Nanobody binding to a 4-hydroxybenzoyl-CoA thioesterase

The target is a 4-hydroxybenzoyl-CoA thioesterase of the thioesterase superfamily, from Alphaproteobacteria, possibly one domain of a longer protein. Its site consists mainly of two helical stretches, with neighbouring loop and strand residues.

Target sequence: MPRHLHPIRVYYEDTDAGGIVYHSCYLNFAERARTEMVRDLGISQQSLLQEGTAFAVRRAVVDFLRPARLDDLLTVETELCSVGGASLDLAQTIRRNDDGTELVRIEVRLGYITLSGRPTRLPAAMRDLFGTWISERQ

The starting binder is a 117-residue nanobody (VHH): QVQLQESGGGLVQAGGSLRLSCKASGITLSSYDTTWYRQAPGKERELVALIFRDGNTKTVDSVKGRFTISRDNVQNTVYLEMNNLKPEDTAVYYCNAFTNSGEDDYWGQGTQVTVSS

Structure prediction before any mutation:
């Protein structure tokens, strides 16, 4: 199960005055997908916060290839590429469902941090759990 | 003083069942996430199953449908129910309790499971 799929419907609130999805909304769609991937793995972000840790985006590289429009049905595809001692590297692709067109490509590095913003290490069991979702080459 | 004590291992024929127990003292397991690991001779230790403090569970694909992790809060014990055992399940099984910060990370001494063909 190396690739997680998360559906998004484009609503009016996601669109700009020009009738297309505002570029920052794609980052929000991607964040929702990462949140659901982590939830499906069983990790509670609320429990992390209660113990003084969180995941935070440390770097994102975004290619905006084609626009999405009102009422489009999209899929955010999330693949966990690597697990470090205090970080996760992910690849996310946002596709339009009706024709499979790749709209946005995102490379994300998440850091595991204390609430003061300093890097902290993932517990061994958490790293191992993420490791079960690492993509395998064909 | 925190202690995790595994029990319930032993020798069993292929297709058989065992239930492992991890009894804790010095901590309350419902406040921790608890994991079963195993280590076969010559192999690295590997995750088998995890029960989160909220009761949600995960098992790895190699044992899905055969192993079930559970927790009894009254007995302060986490179980691993192992059914339809195979020779490749032969390993020392370890219990681990941990917190998200990594501040607490407790391990038992392990219990041997041997599955004969």
């Amino acid at each position: 199960m190396p690739r997680h799929l998360h559906p998004i419907r484009v609503y009016y609130e996601d669109t700009d005055a020009g009738g297309i999805v505002y570029h920052s909304c794609y980052l929000n769609f991607a964040e929702r997908a990462r949140t659901e991937m982590v939830r499906d793995l069983g990790i509670s972000q609320q429990s992390l916060l209660q113990e003084g840790t969180a995941f935070a985006v440390r770097r994102a590289v975004v290619d905006f290839l084609r626009p999405a429009r009102l009422d489009d049905l999209l899929t955010v595809e999330t693949e966990l590429c690597s697990v470090g001692g205090a970080s996760l590297d992910l690849a996310q692709t946002i596709r339009r469902n009706d024709d499979g067109t790749e709209l946005v490509r995102i490379e994300v590095r998440l850091g595991y941090i204390t609430l003061s913003g300093r890097p902290t290490r993932l517990p061994a069991a958490m790293r191992d759990l993420f490791g079960t979702w690492i993509s395998e080459r064909q | 003083q925190v202690q995790l004590q595994e029990s319930g291992g032993g020798l069993v024929q292929a297709g058989g069942s065992l239930r492992l127990s991890c009894k804790a003292s010095g901590i309350t397991l419902s406040s921790y996430d608890t994991t079963w690991y195993r280590q076969a001779p010559g192999k690295e230790r590997e995750l088998v199953a995890l029960i989160f403090r909220d009761g949600n569970t995960k098992t790895v694909d190699s044992v899905k449908g055969r192993f079930t992790i559970s927790r009894d809060n009254v007995q302060n014990t986490v179980y691993l129910e192992m059914n339809n055992l195979k020779p490749e399940d032969t390993a020392v099984y370890y219990c681990n309790a941990f917190t998200n910060s990594g501040e607490d990370d407790y391990w038992g001494q392990g219990t041997q499971v041997t599955v004969s063909s």

Numbering runs sequentially along each chain and follows no antibody scheme. All structures and binding effects here come from computed models of the complex, not from measurements.

One side of the site includes target G42, I43, S47, L48 and E51, and the other runs from target P123 to L129. In the starting binder's CDR2, F52 lies against target G42 and I43, R53 forms a salt bridge with target E51, and K58 contacts target L41, L129 and the backbone of D40. In CDR3, F98 rests on target P123 and A125. Binder N100 sits against target L48 and E51, hydrogen-bonding to the target S47 backbone through its side chain and to target E51 and Y112 through its own backbone. From the framework, Y37 hydrogen-bonds to target D128, and L47 touches target D128 and L129. Each mutant is made from and compared with the best design so far, called the reference.

With R53->L + N100->G, predicted affinity falls. Leucine in CDR2 gives up the salt bridge to target E51 and lies against target Q50. Glycine in CDR3 keeps the backbone hydrogen bonds but has no side chain to meet target S47, L48 and E51. Binder D54 gains hydrogen bonds to target S44 and S47, while binder D33 comes close to the like-charged target E51. Lost contacts and repulsion may both contribute.

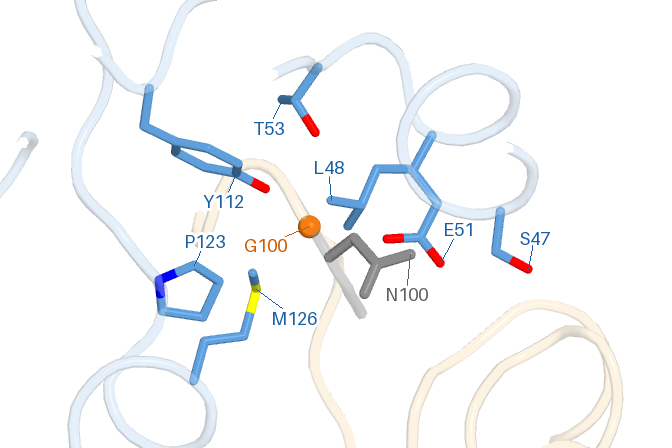
N100->G near target S47, L48, E51 and Y112, with the old side chain in gray, the new residue in orange and target residues in blue. The close-ups each come from a single predicted structure, whose polar contacts are dashed; the text follows the consensus of the predictions, so the two can differ.

F98->M + N100->K is predicted to destabilize the complex greatly. These CDR3 mutations replace the ring over target P123 and A125 with a flexible chain and put a charge where asparagine meets target L48. The mutant cannot be placed reliably on the target, so its new contacts are unknown.

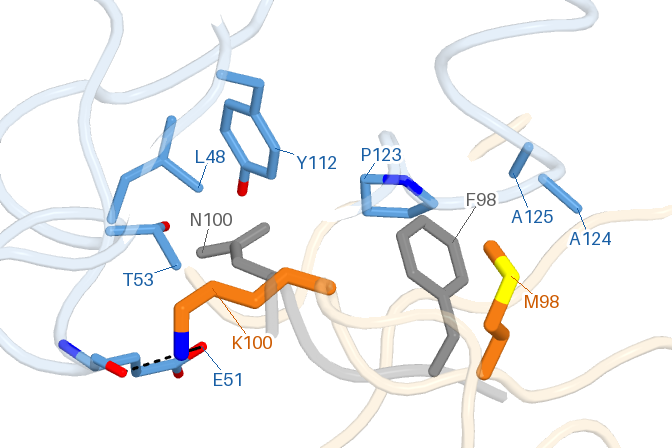
F98->M + N100->K with target L48, E51, P123 and A125.

For L50->Y + T99->M, the predicted effect is negative. In CDR2, L50 only grazes target L129, whereas tyrosine lies against both A125 and L129. Binder position 99 stays marginal, keeping a faint contact with target P123 and losing one with E51. The added packing brings no net benefit, and the contacts do not show why.

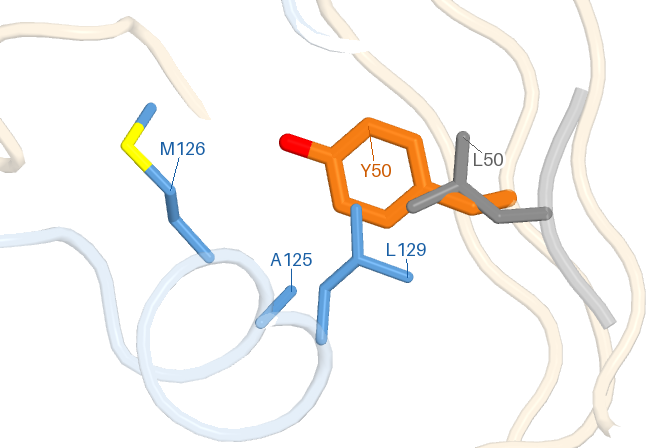
L50->Y beside target A125, M126 and L129.

Predicted affinity is lower for T99->G + S101->H, both in CDR3. Histidine turns a peripheral position into one that touches and hydrogen-bonds to target T120. Between the mutations, binder N100 gains hydrogen bonds to target L48 and T53 but loses its backbone bond to E51. This suggests that the loop shifts, perhaps loosened by the glycine.

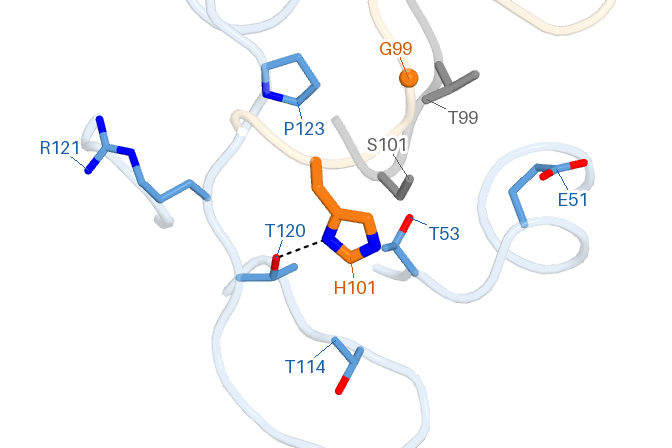
T99->G + S101->H among target E51, T53, T120 and P123.

F52->L + N100->Q makes predicted affinity fall steeply. The pair removes the CDR2 ring that covers target G42 and I43 and lengthens the CDR3 amide that bonds to the target S47 backbone. No dependable binding geometry emerges, and the damage cannot be assigned to either mutation.

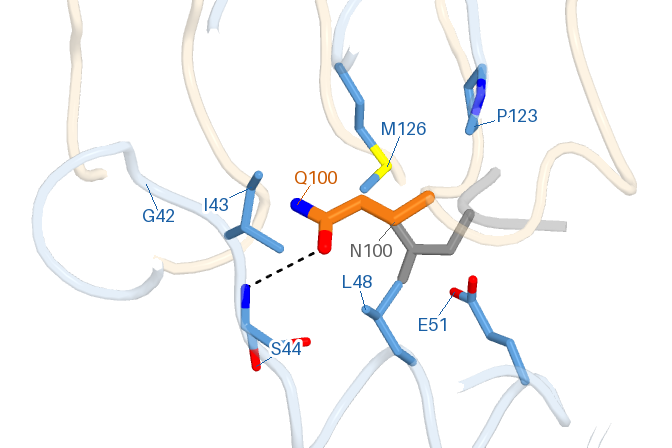
N100->Q with target I43, L48, E51 and M126.

With F52->L + R53->K in CDR2, predicted affinity decreases sharply, and the binder's placement is again uncertain. Lysine retains the positive charge that pairs with target E51, while leucine gives up the flat aromatic face. F52->L is shared with the previous mutant, which makes it the likelier cause, although it is not tested alone.

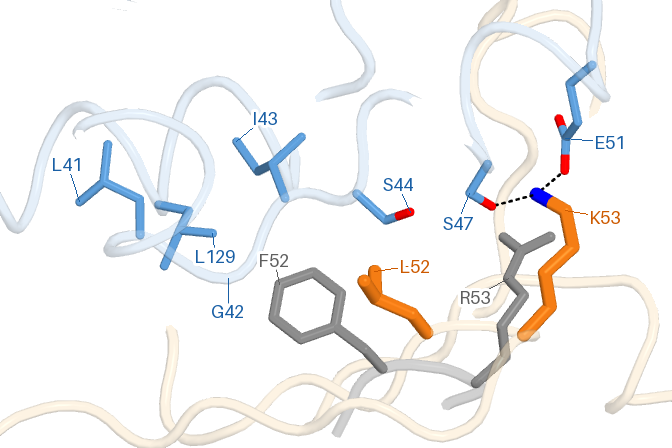
F52->L + R53->K near target G42, I43, S47 and E51.

With D33->H + F52->Q, predicted affinity rises. D33 in CDR1 has no steady target contact, but histidine hydrogen-bonds to target S47 and E51 and leans against E51. Glutamine in CDR2 exchanges the ring's packing for a hydrogen bond to the target G42 backbone. Binder L47 and K58 also gain contact with target A125 and G42, respectively. Replacing an acid near target E51 with a hydrogen-bond donor plausibly helps. This mutant becomes the reference.

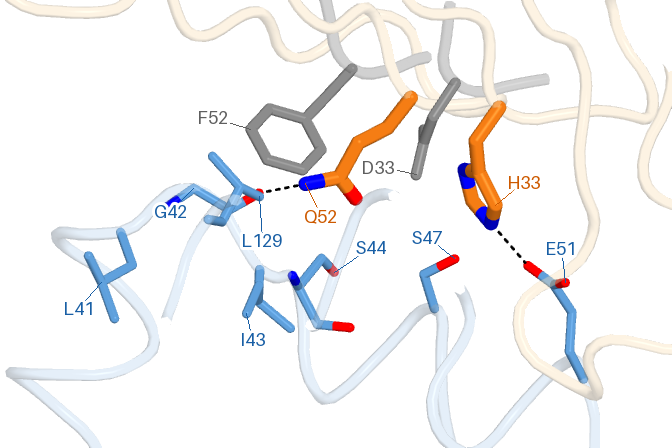
D33->H + F52->Q with target G42, I43, S47 and E51.

The predicted effect of S101->T + G102->Q is strongly negative. Threonine remains at the fringe of the interface, much like serine. Glutamine makes fuller contact with target P123 and adds a hydrogen bond to the target R121 backbone. These contacts do not explain the loss, though CDR3 may need the backbone freedom of glycine at 102.

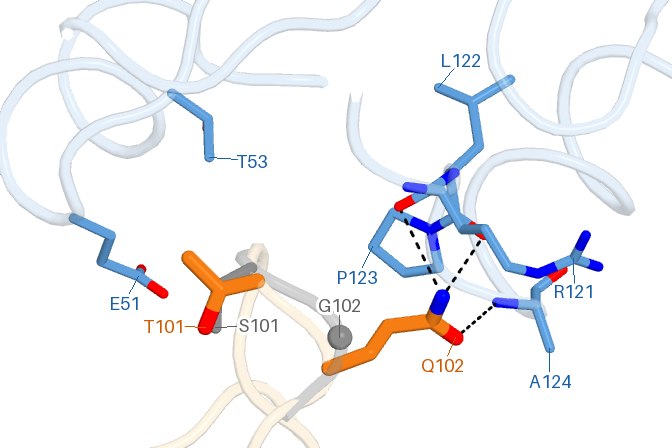
S101->T + G102->Q beside target E51, T53, R121 and P123.

F98->W + N100->F is predicted to stabilize the complex. Tryptophan keeps the contacts with target P123 and A125 and extends to M126. Phenylalanine gives up asparagine's side-chain hydrogen bonds but nestles among target I43, S47, L48, E51 and M126, with the backbone bonds to E51 and Y112 intact. Binder L47 loses its contact with target A125. Together the rings appear to cover a largely hydrophobic patch between the two sides of the site. Both mutations are carried forward in the new reference.

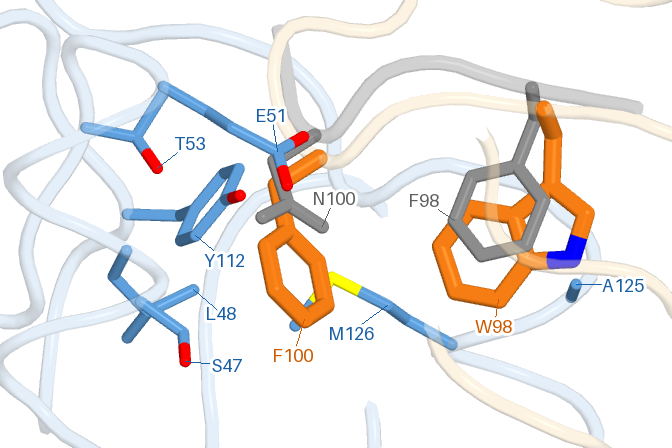
F98->W + N100->F among target S47, L48, E51, A125 and M126.

For W98->L + F100->K, predicted affinity is much lower. Both CDR3 rings are gone, and the model finds no trustworthy arrangement of the complex. A smaller side chain and a charged one probably make a poor cover for target I43, L48 and M126.

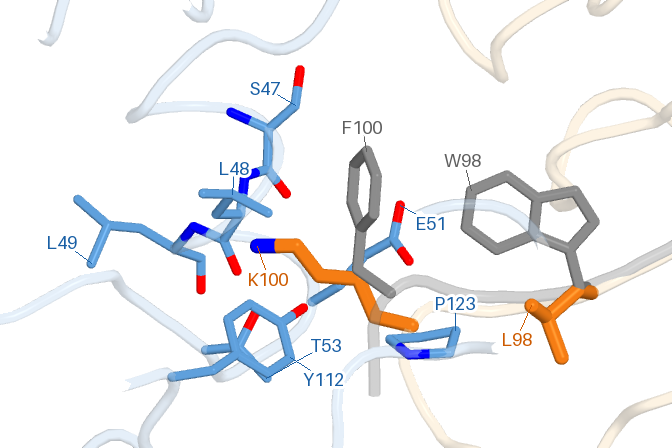
W98->L + F100->K, laid onto the earlier design's pose, with target S47, L48, E51 and P123.

Predicted affinity falls far below the reference with W98->L + F100->Y. Leucine still touches target P123 and A125 but no longer reaches M126, and binder L47 regains target A125. Tyrosine meets the same residues as phenylalanine. The cost may lie in the smaller surface at 98, in burying a hydroxyl at 100, or in both.

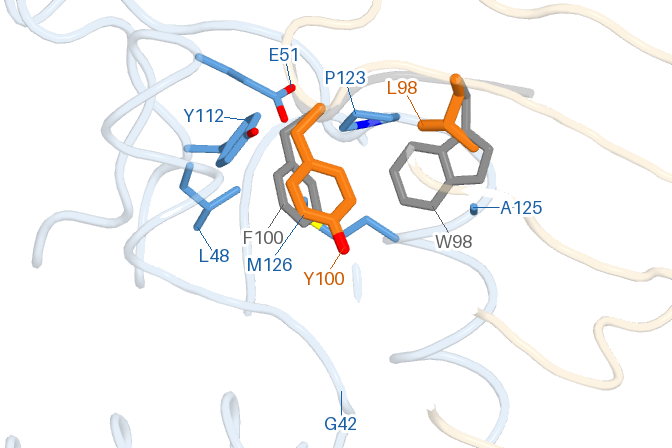
W98->L + F100->Y near target L48, E51, P123, A125 and M126.

F100->Q + G102->A has a large negative predicted effect. Glutamine contacts target E51 and T53 and hydrogen-bonds to the E51 backbone, leaving I43, S47, L48 and M126 behind. Its own backbone keeps the bond to target Y112 but loses that to E51. Alanine meets target R121, and binder R53 gains packing with target E51. These additions seem a poor exchange for the ring's hydrophobic contacts, and losing G102 may also matter.

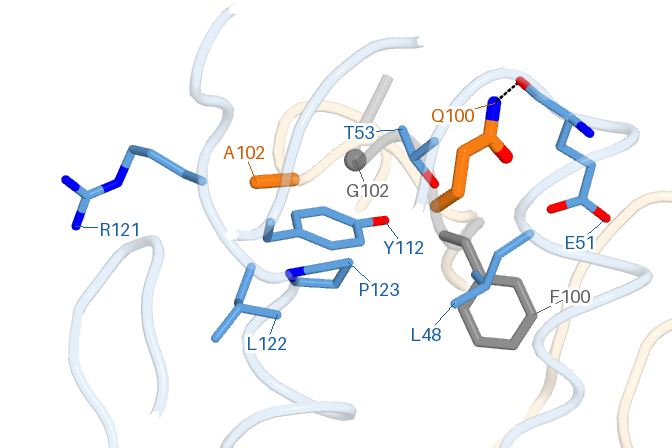
F100->Q + G102->A with target L48, E51, T53, Y112 and R121.

H33->N + K58->Y leaves predicted affinity about the same. Asparagine in CDR1 loses histidine's hydrogen bond and packing with target E51. In CDR2, K58 only brushes target L129 in this reference, while tyrosine lies against L41 and L129 and hydrogen-bonds to T132. The backbone of binder S101 also gains a bond to target E51. Gains and losses may cancel, and the reference is kept.

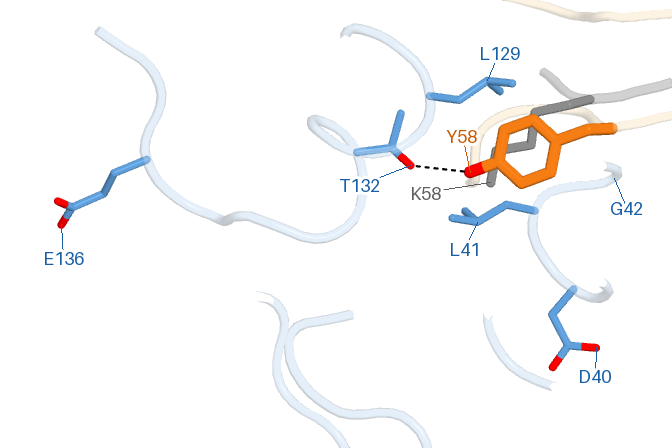
K58->Y beside target L41, L129 and T132.

With R53->K + S101->T, predicted affinity is essentially unchanged. Lysine preserves the salt bridge and also rests against target E51, while threonine makes closer contact with target T53. Neither is carried forward. Their tolerance here suggests that their earlier partners, F52->L and G102->Q, account for those large losses, although the reference has since changed.

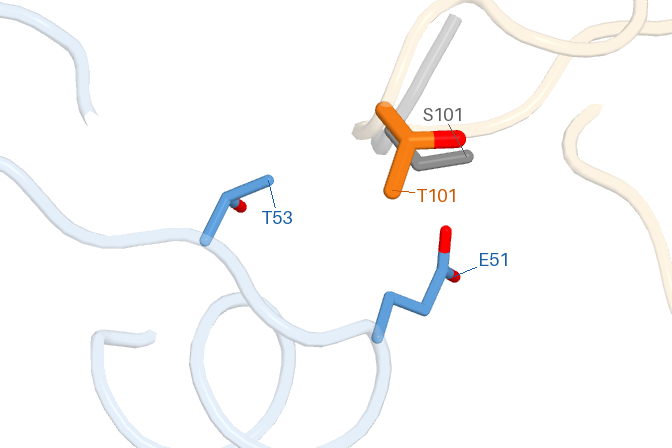
S101->T next to target E51 and T53.

W98->Y + F100->K is predicted to destabilize the complex severely. The modelled placement is too uncertain to read contacts from. Every mutant with lysine at binder position 100 behaves this way, whether 98 is methionine, leucine or tyrosine. This suggests that the surface around target L48 and M126 disfavors the charge, despite the nearby E51.

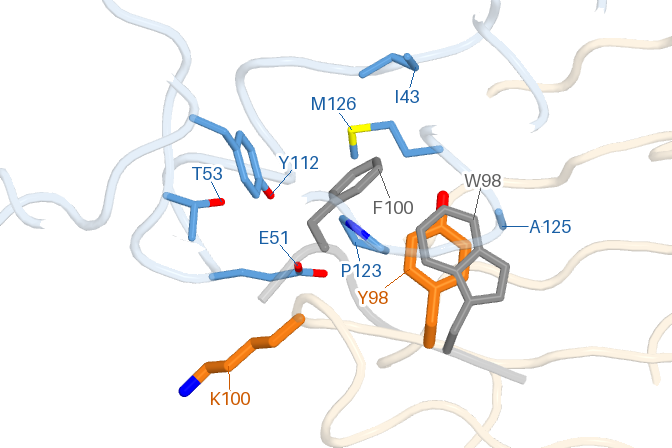
W98->Y + F100->K among target I43, E51, P123, A125 and M126.

For Q52->E + T99->I, predicted affinity decreases greatly. Glutamate loses the hydrogen bond to the target G42 backbone and only skims G42, I43, S44 and S47. Unlike glutamine, it cannot donate a hydrogen bond to a carbonyl, and its charge is costly to shield from water, which may explain the result. Isoleucine stays as peripheral as threonine, though an effect on CDR3 shape is possible. Binder L47 also loses contact with target L129.

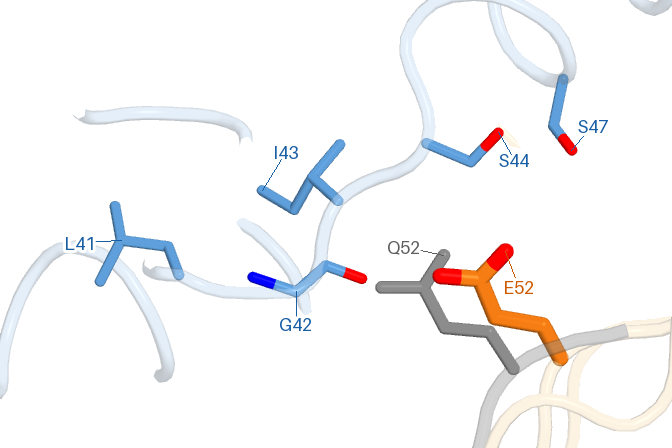
Q52->E near target G42, I43, S44 and S47.

Predicted affinity increases with Q52->F + K58->H, both in CDR2. The restored phenylalanine covers target G42 and I43 in place of glutamine's hydrogen bond. Histidine settles against target L129, which lysine hardly reaches. Better packing at either position could be responsible, and the result hints that the earlier gain from D33->H + F52->Q owes more to the histidine. This mutant becomes the reference.

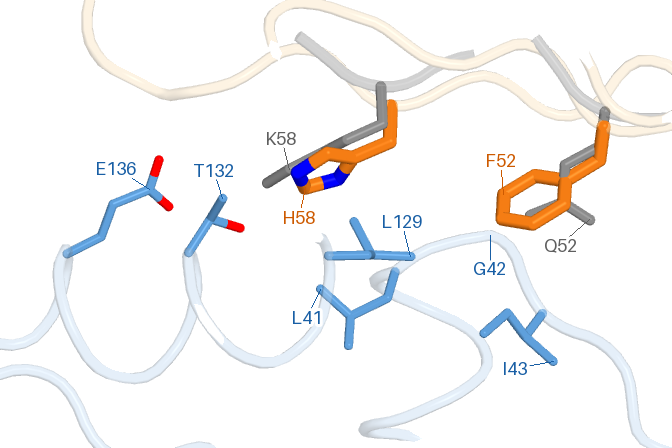
Q52->F + K58->H with target L41, G42, I43 and L129.

With H33->W + F52->L, predicted affinity is far lower. Tryptophan touches target I43 but lacks histidine's hydrogen bond to E51. Leucine keeps contact with target G42 and loses I43, and a new contact between binder L50 and target L129 does not compensate. Every mutant containing F52->L fares much worse, so leucine probably fits this surface poorly, though the bulky tryptophan may add to the cost.

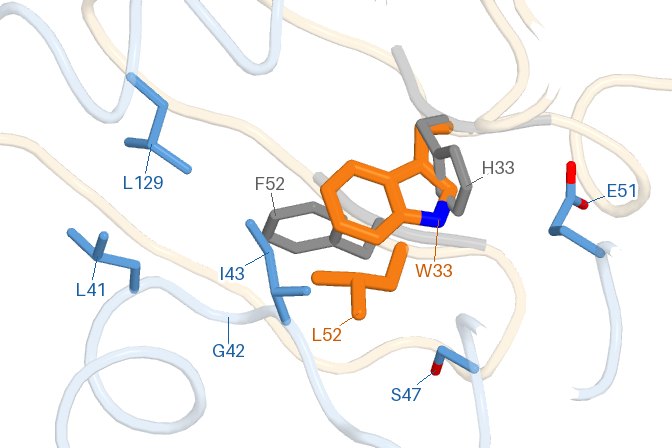
H33->W + F52->L beside target G42, I43, S47 and E51.

The best design overall is the starting nanobody with D33->H + K58->H + F98->W + N100->F. Its predicted affinity is much higher than at the start, and its interface is modelled with confidence.

Final sequence: QVQLQESGGGLVQAGGSLRLSCKASGITLSSYHTTWYRQAPGKERELVALIFRDGNTHTVDSVKGRFTISRDNVQNTVYLEMNNLKPEDTAVYYCNAWTFSGEDDYWGQGTQVTVSS

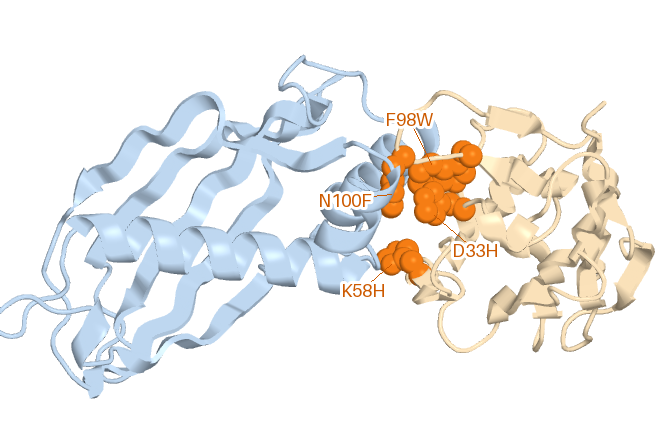
The whole final complex, with the target in pale blue, the binder in pale orange and the side chains that differ from the start as orange spheres.

Against this target, the predictions favor an aromatic centre in CDR3. Binder W98 covers target P123, A125 and M126, while binder F100 sits among target I43, L48 and M126, with its backbone bonded to E51 and Y112. The evidence supports these rings as a pair. In CDR2, phenylalanine at 52 suits target G42 and I43, with glutamine a workable alternative, and a ring such as histidine at 58 reaches target L129.

Around that centre, the predictions favor polar partners. Target E51 takes a hydrogen bond from binder H33 and a salt bridge from arginine or lysine at 53, and target S47 bonds to binder D54. Framework Y37 and L47, never mutated here, keep their contacts around target D128 and L129.

The mutations to avoid, each seen only alongside a second one, are lysine or glutamine at binder position 100, non-aromatic side chains at 98, leucine or glutamate at 52, tryptophan at 33, and the replacements tried for T99 and G102. Extra hydrogen bonds at the rim, toward target T120 and R121, bring no net predicted gain. The predictions favor keeping the hydrophobic patch covered and target E51 paired.